Biochemist: Which surface of the target does the binder cover?

Structural biologist: A patch of helices, loops and a little strand on a gamma-glutamylcyclotransferase AIG2-like domain-containing protein from Oceanithermus.

Biochemist: The binder is a nanobody, numbered sequentially rather than by an antibody scheme.

The target sequence is MEVAGVFAYGSLLPGERYHAVARRAGLLRRTPARLEGHRLYALPAGYPAAVPGAGAVEGELFEFRDLEAALRVLDRFEAADGLYRRVVVRVKTPAGVRRAWAYLAEAAAVARRGGVPWPSGRWRGRRA

The starting nanobody is QVQLVESGGGMVQPGGSLRLSCAASGFTFSKHNMSWVRRAPGKGPEWVSTIIVLFNIPSYAESVEGRFTISRDNAKNTLYLQMNSLKPEDTALYYCAKGRHHKPPGGIDYWGQGTQVTVSS

In silico complex, binder last:
């Protein structure tokens, strides 16, 4: 099963402040998706982090014109403070399970940053 | 010491245009995301636009997309907001805002004093 794209669950989502980065990276297609076995946290800095654990995170599978090129852009976007690691995960979509890259954090790192549990697992829709 | 000084506000009729400027000092301007945020009377802050340091990508709130244009001049350490097709609901105090870190999604750590934009007949 090849990697289909990137699972986005935070500031890259449509309507979020930085969705333009995904478009710049060559975004072609978005599909609703869920990442099981992960929990979402809100950071004081105003963005979320997903961590392995009991729960689910809601987001979208982003497919790109050129995934390797897109990852170079997204890696630069996500690298700023060293919180996230890019890992392959499986996400549920309406068309079945797909493999995707995701930018995830470790529990200890989220705790050091003052992360607060976000039990819904859904970052989009919280904007005022 | 970080300083952000907004200017260019004023009174304008609906459908009119204004160009806001923000003079920045005390940090390496070209290395930071820069944002415009506004406060309407009796309301909390509303994000308007960010110019993302990664490839200078502009991003806009849905309510202003197509009407407002964010830009920056790194040589002059100045951020701009061109506001066209102004509506009464655009009436607000507009703040220039510096990101906390180089990281694009990060929080905002410094604000200017704001410049008032008033759109009315």
């Amino acid at each position: 099963m090849e990697v289909a794209g990137v699972f986005a669950y935070g500031s890259l989502l449509p309507g979020e402040r930085y969705h333009a980065v995904a478009r710049r990276a060559g975004l072609l297609r978005r599909t609703p998706a869920r990442l099981e076995g992960h929990r979402l946290y809100a950071l004081p800095a105003g963005y979320p982090a997903a961590v392995p654990g009991a729960g689910a995170v809601e987001g979208e599978l982003f497919e790109f014109r050129d995934l390797e090129a897109a990852l170079r852009v997204l890696d630069r976007f996500e690298a700023a403070d060293g919180l996230y690691r890019r890992v392959v995960v499986r996400v549920k979509t309406p068309a079945g399970v797909r493999r995707a890259w995701a930018y995830l954090a470790e529990a200890a790192a989220v705790a050091r940053r003052g992360g607060v549990p976000w039990p819904s697992g859904r970052w989009r829709g919280r904007r005022a | 010491q970080v300083q952000l000084v907004e200017s260019g506000g004023g009174m304008v009729q609906p459908g009119g245009s204004l160009r806001l400027s923000c003079a920045a000092s005390g940090f390496t301007f070209s290395k930071h995301n820069m944002s415009w945020v506004r406060r309407a009377p009796g309301k909390g802050p509303e994000w308007v636009s960010t110019i993302i340091v990664l490839f200078n990508i502009p991003s806009y709130a849905e309510s202003v997309e197509g009407r407002f244009t964010i830009s920056r001049d790194n040589a002059k350490n100045t951020l701009y907001l061109q506001m066209n097709s102004l509506k009464p609901e655009d009436t607000a105090l507009y703040y220039c805002a510096k990101g906390r870190h180089h990281k694009p999604p990060g929080g905002i750590d410094y604000w200017g004093q704001g410049t008032q934009v008033t759109v009315s007949s």

Structural biologist: Every structure and every verdict on binding here comes from computation, with nothing measured. The starting nanobody has no reliable placement on the target. Each step is compared with the parent sequence, the best design up to that point.

Biochemist: What do N33D in CDR1 and P104Q and G107D in CDR3 do?

Structural biologist: They are predicted to stabilize the complex, and all are kept. The binder now has a defined position, with its D33 hydrogen bonding to and resting against target Y18. Binder Q104 grazes target A45 and Y47, and binder D107 grazes A45. Their contributions can't be separated.

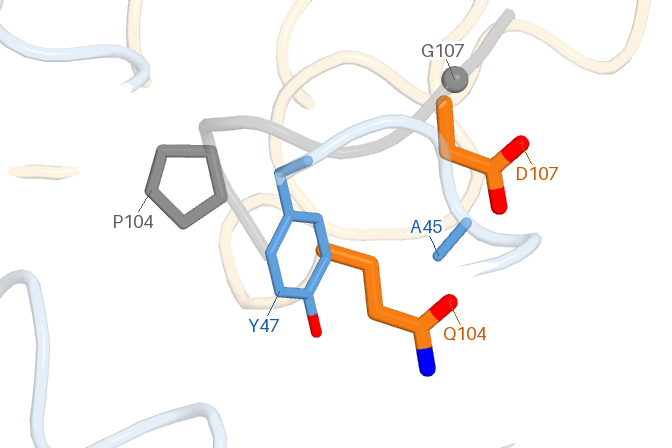
P104Q and G107D near target A45 and Y47, with the old binder overlaid on the new pose, old side chains gray, new ones orange and target residues blue. In every panel, a dashed line is a polar contact in that particular model; the description keeps to bonds found in a majority of the models.

Biochemist: What about D33Y, T50A and I57L?

Structural biologist: That gives a poorer predicted binder, with no dependable pose. In the parent sequence, D33 bonds to target Y18, T50 brushes target R17 and Y18, and I57 lies against target A20, V21 and R24. Disturbing any of these could be responsible.

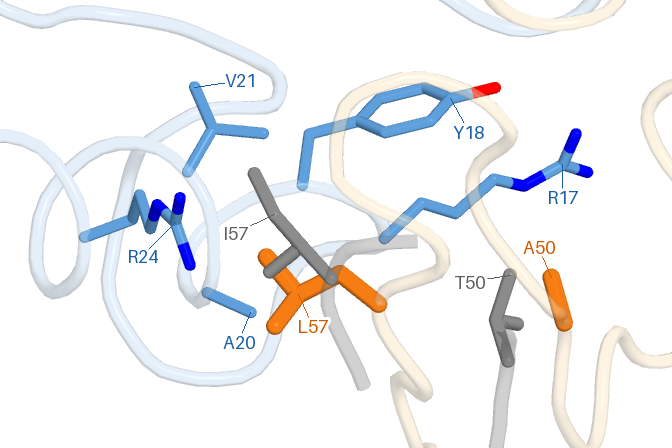
I57L and T50A with target R17, Y18, A20, V21 and R24.

Biochemist: And P58A alone, in CDR2?

Structural biologist: The modelled interface improves, so A58 stays. Either residue only skims target A20, but the binder shifts and its P105 gains contact with target A80. Removing proline may let the backbone settle differently.

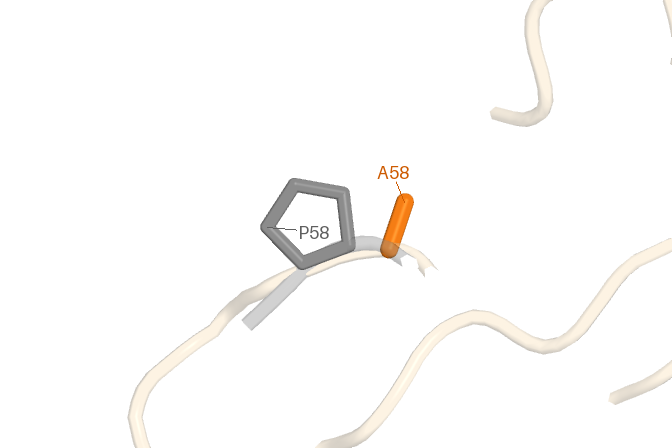
P58A, with no target residue near enough to draw.

Biochemist: Suppose A58P comes with Q104F and D107E?

Structural biologist: The set is predicted to destabilize the complex. Binder D107 by now forms a salt bridge with target R17, a backbone hydrogen bond with A45 and a contact with G46, whereas E107 merely grazes target P44. Binder position 104 trades a light touch on target A80 for one on R17, and position 58 still skims target A20. The pose moves, costing binder D33, W47 and P105 their packing against target Y18, E16 and A80, respectively.

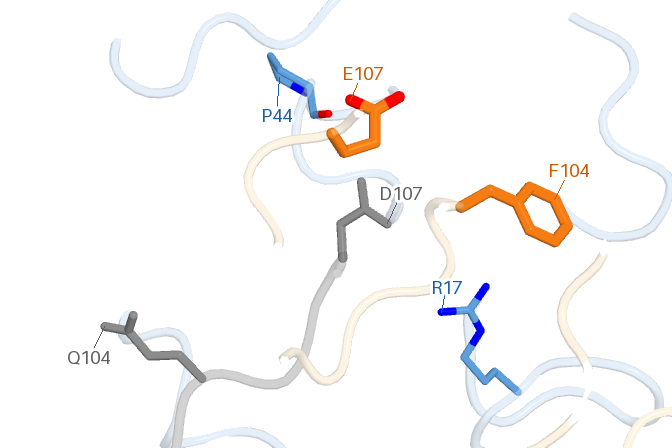
D107E and Q104F near target R17 and P44, with the old binder overlaid on the new pose.

Biochemist: How do D33I, K103M and D107Y fare?

Structural biologist: The modelled interface deteriorates sharply, leaving no trustworthy placement. Isoleucine cannot reproduce binder D33's hydrogen bond to target Y18, nor tyrosine binder D107's salt bridge. Binder K103 bonds to target D81 through its backbone, which methionine could in principle also do.

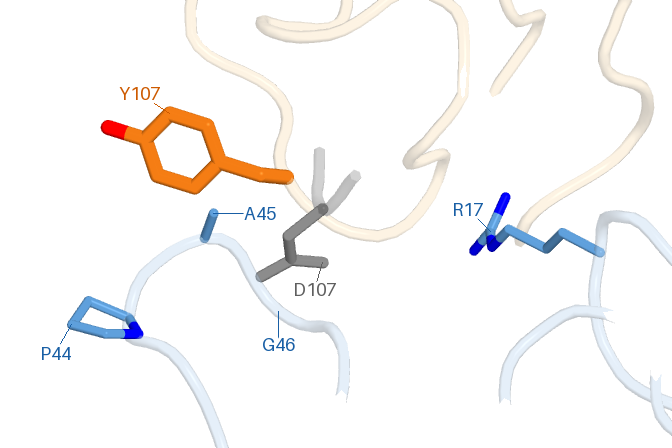
D107Y with target R17, P44, A45 and G46.

Biochemist: And G106S with D107E?

Structural biologist: Predicted binding is about level, and the parent sequence stands. Binder position 106 loses faint contacts with target Y18, A45 and Y47, E107 only brushes that A45, and binder P105 leaves target A80. D107's salt bridge and backbone bond therefore seem dispensable here, unless the serine somehow compensates.

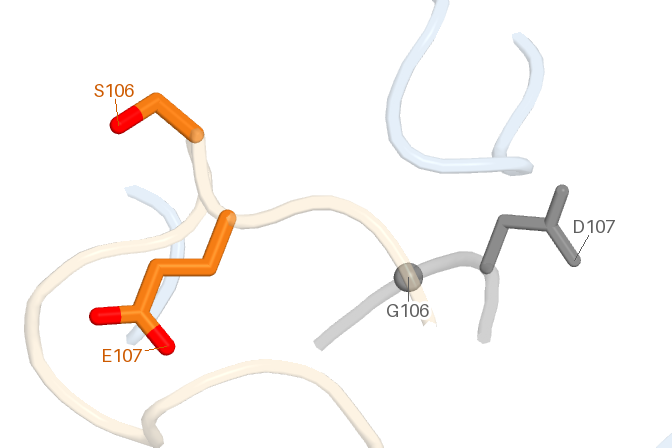
D107E and G106S, with the old binder overlaid on the new pose and no target residue near enough to draw.

Biochemist: What follows from F55S, R100Y and I108M?

Structural biologist: A far poorer predicted binder, which cannot be placed with confidence. Binder F55 lies against target R24, V73 and R76, while binder R100 has no steady partner and I108 just reaches target R17. Losing the large aromatic ring is the likeliest cause, though it isn't isolated.

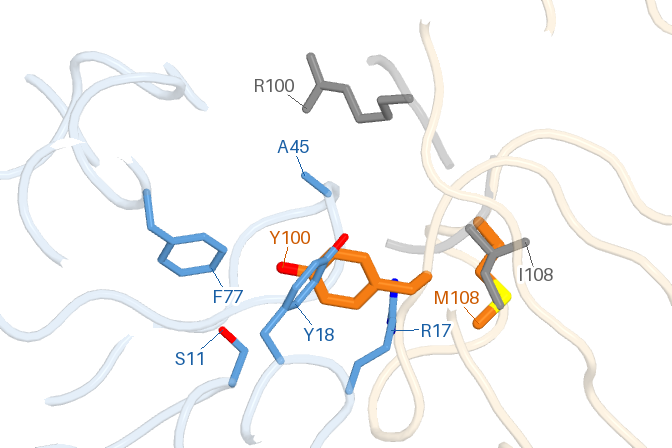
R100Y and I108M overlaid on the earlier pose, with target S11, R17, Y18, A45 and F77.

Biochemist: What about D33S and L54R?

Structural biologist: They are predicted to destabilize the complex greatly, and the pose becomes uncertain. Binder L54 nestles against target R76 and F77, so arginine there could bring like charges together. Serine may also be too short to replace D33's bond to target Y18.

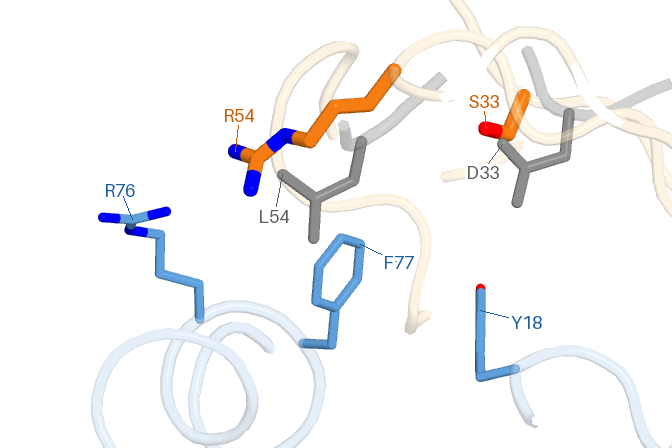
L54R and D33S with target Y18, R76 and F77.

Biochemist: And I108L by itself?

Structural biologist: The modelled interface is about as good as before, so the change isn't kept. Leucine sits more fully against target R17 than isoleucine does, while binder P105 loses target A80. A closer local contact need not improve the whole.

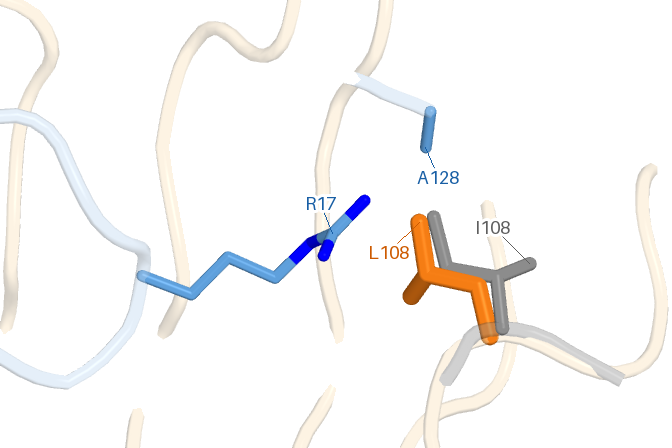
I108L with target R17 and A128.

Biochemist: How does the step with I52Y, L54Q and H102F turn out?

Structural biologist: It yields a much poorer predicted binder with no settled position. Binder I52 leans on target Y18, where tyrosine may be too bulky, and glutamine makes L54's nonpolar contact polar. Binder H102 only skims target A80, so the CDR2 changes are more suspect.

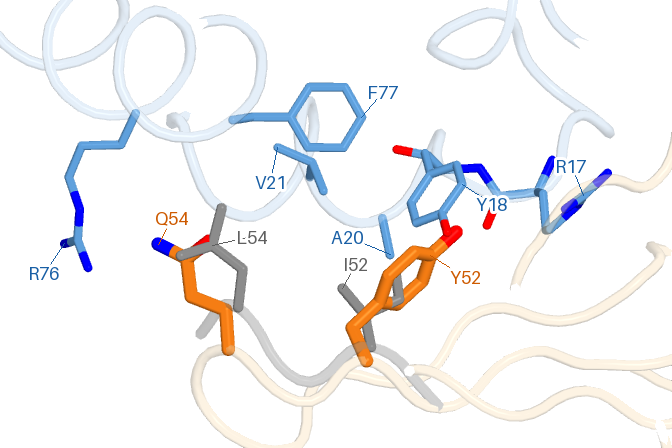
I52Y and L54Q overlaid on the earlier pose, with target R17, Y18, A20, V21, R76 and F77.

Biochemist: What do G99I and K103G do in CDR3?

Structural biologist: They make a better predicted binder, which becomes the parent sequence. I99 lightly touches target R17 and Y18, where glycine has no steady contact. G103 gives up the backbone bond to target D81, and binder P105 leaves target A80. The framework gains, however: binder V37 and P45 meet target A128, and binder W47 forms a backbone hydrogen bond with target R127. The benefit may thus arise partly away from the changed residues.

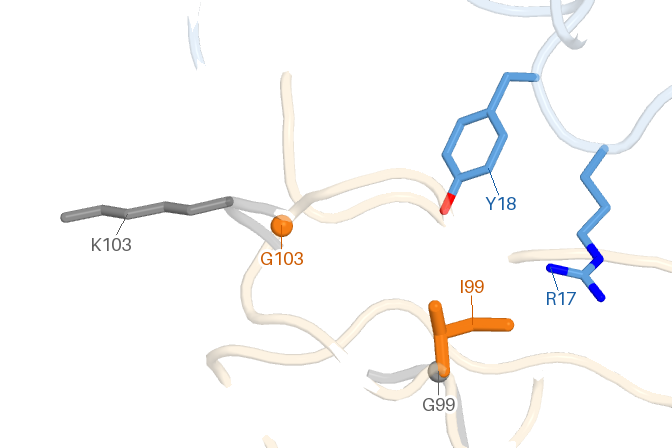
K103G and G99I with target R17 and Y18, the old binder overlaid on the new pose.

Biochemist: And T50D, I52M and I57Y?

Structural biologist: The modelled interface deteriorates severely, with no convincing pose. Binder T50, lightly touching target R17, becomes charged, and both isoleucines change shape. Their fit against target Y18 and against A20, V21 and R24 may leave little room for alternatives, but the blame can't be divided.

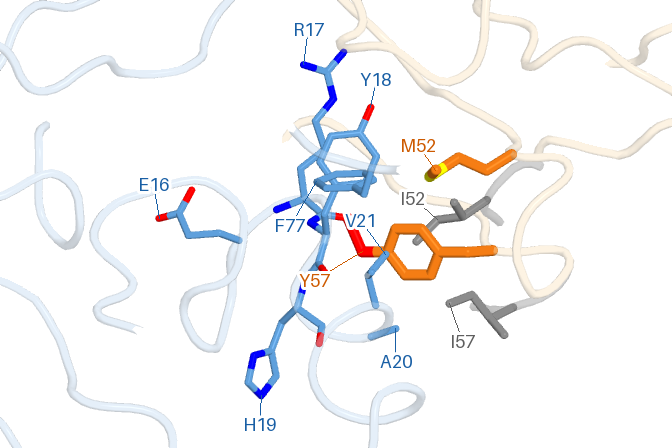
I57Y and I52M with target E16, R17, Y18, H19, A20, V21 and F77.

Biochemist: What about I52V, L54Q and S59K?

Structural biologist: Together they are predicted to destabilize the complex strongly, and no reliable placement remains. Binder S59 hydrogen bonds to the backbone of target R17 and A20, a close approach that a long lysine probably can't copy. Valine trims the side chain facing target Y18, and glutamine again replaces the leucine against target R76 and F77.

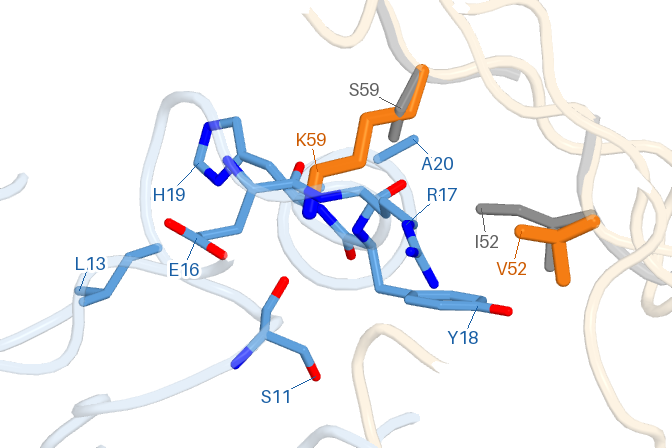
S59K and I52V overlaid on the earlier pose, with target residues including R17, Y18 and A20.

Biochemist: What does D33Y do alone?

Structural biologist: It makes a far poorer predicted binder, lacking a credible pose. This isolates binder position 33. Aspartate both bonds to and fits against target Y18, and the much larger tyrosine probably cannot occupy that space, despite having its own hydrogen bonding group.

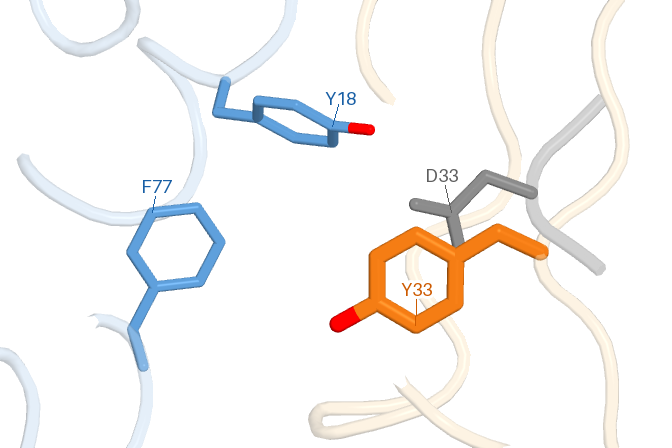
D33Y with target Y18 and F77.

Biochemist: And H101E, H102P and G106A?

Structural biologist: The modelled interface improves, and all three are carried forward. Binder A106 keeps glycine's backbone hydrogen bond to target R17 and adds packing against target A45 and Y47. Binder Q104 gains a hydrogen bond to target Y47 and contact with D81, while binder P105 reaches target S11. Position 101 loses a faint touch on target A45, and neither E101 nor P102 has a steady partner. The added methyl group is a tempting explanation, but the other two changes may help shape the loop.

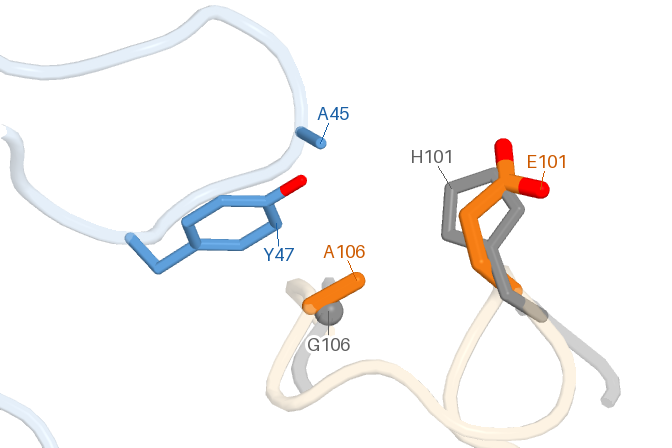
G106A and H101E with target A45 and Y47.

Biochemist: What about T50D on its own?

Structural biologist: It is predicted to destabilize the complex severely, leaving the binder's position unresolved. Threonine only brushes target R17 and Y18, so lost contacts hardly explain this. Burying a carboxylate may be costly, even with an arginine nearby.

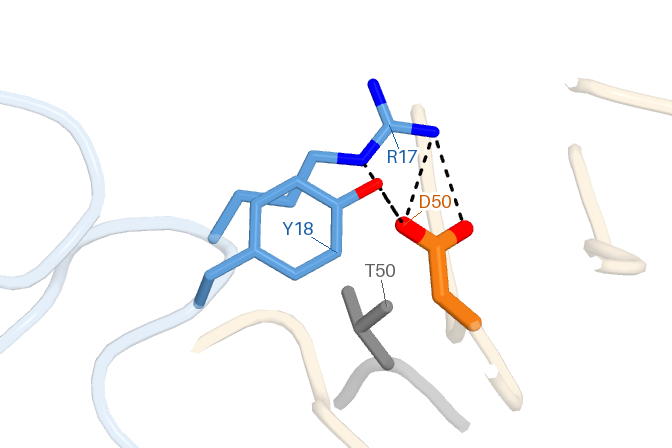
T50D with target R17 and Y18.

Biochemist: And S59K with P105T?

Structural biologist: The result is a much poorer predicted binder, again without a dependable pose. Lysine removes the hydroxyl that bonds to the backbone of target R17 and A20. Threonine replaces a proline ring lodged among target S11, Y18, Y47 and F77. Either loss might suffice.

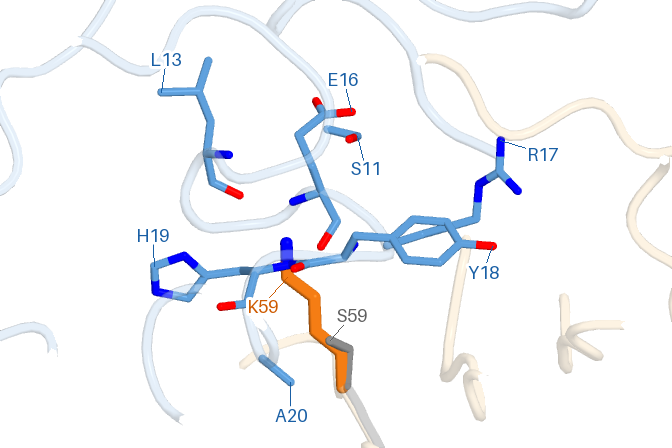
S59K overlaid on the earlier pose, with target residues including R17, Y18 and A20.

Biochemist: Which design is best overall?

Structural biologist: The one carrying N33D, P58A, G99I, H101E, H102P, K103G, P104Q, G106A and G107D. It is a far better predicted binder than the start, with a confidently modelled interface.

Its sequence is QVQLVESGGGMVQPGGSLRLSCAASGFTFSKHDMSWVRRAPGKGPEWVSTIIVLFNIASYAESVEGRFTISRDNAKNTLYLQMNSLKPEDTALYYCAKIREPGQPADIDYWGQGTQVTVSS

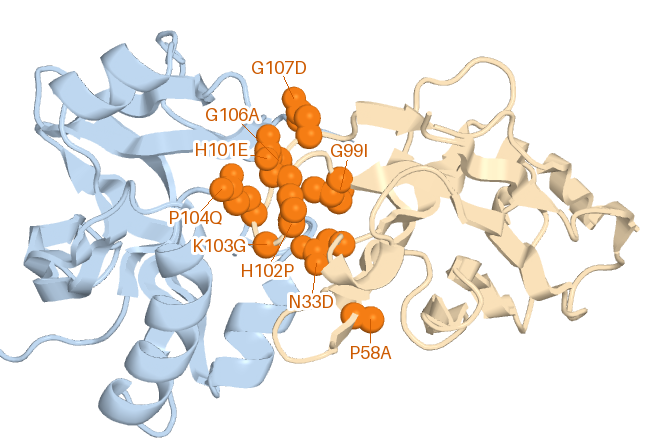
The whole final complex, with the target pale blue, the binder pale orange and side chains that differ from the start as orange spheres.

Biochemist: So what does this target want from a binder?

Structural biologist: The predictions favor surrounding target Y18 with compact binder side chains: a hydrogen bonding aspartate at 33, isoleucine at 52 and proline at 105. In CDR2 they favor nonpolar L54, F55 and I57 against the target's helices, and a small hydroxyl at 59 to reach its backbone. Apart from position 33, these preferences rest on contacts and grouped changes.

In CDR3, the favored design puts I99 against target R17, and a polar Q104 and small A106 against target Y47. Binder D107 bonds to the backbone of target A45 and now pairs with target R126, although glutamate is tolerated in one earlier step. The framework takes part too, with binder V37 on target A128, binder W47 on target E16, R17 and R127, and binder E65 in a salt bridge with target R23.

The clearest things to avoid are tyrosine at binder position 33 and aspartate at 50, each very damaging to predicted binding by itself. With less certainty, the predictions also disfavor polar or charged residues at 54, lysine at 59, and losing the rings of F55 or P105.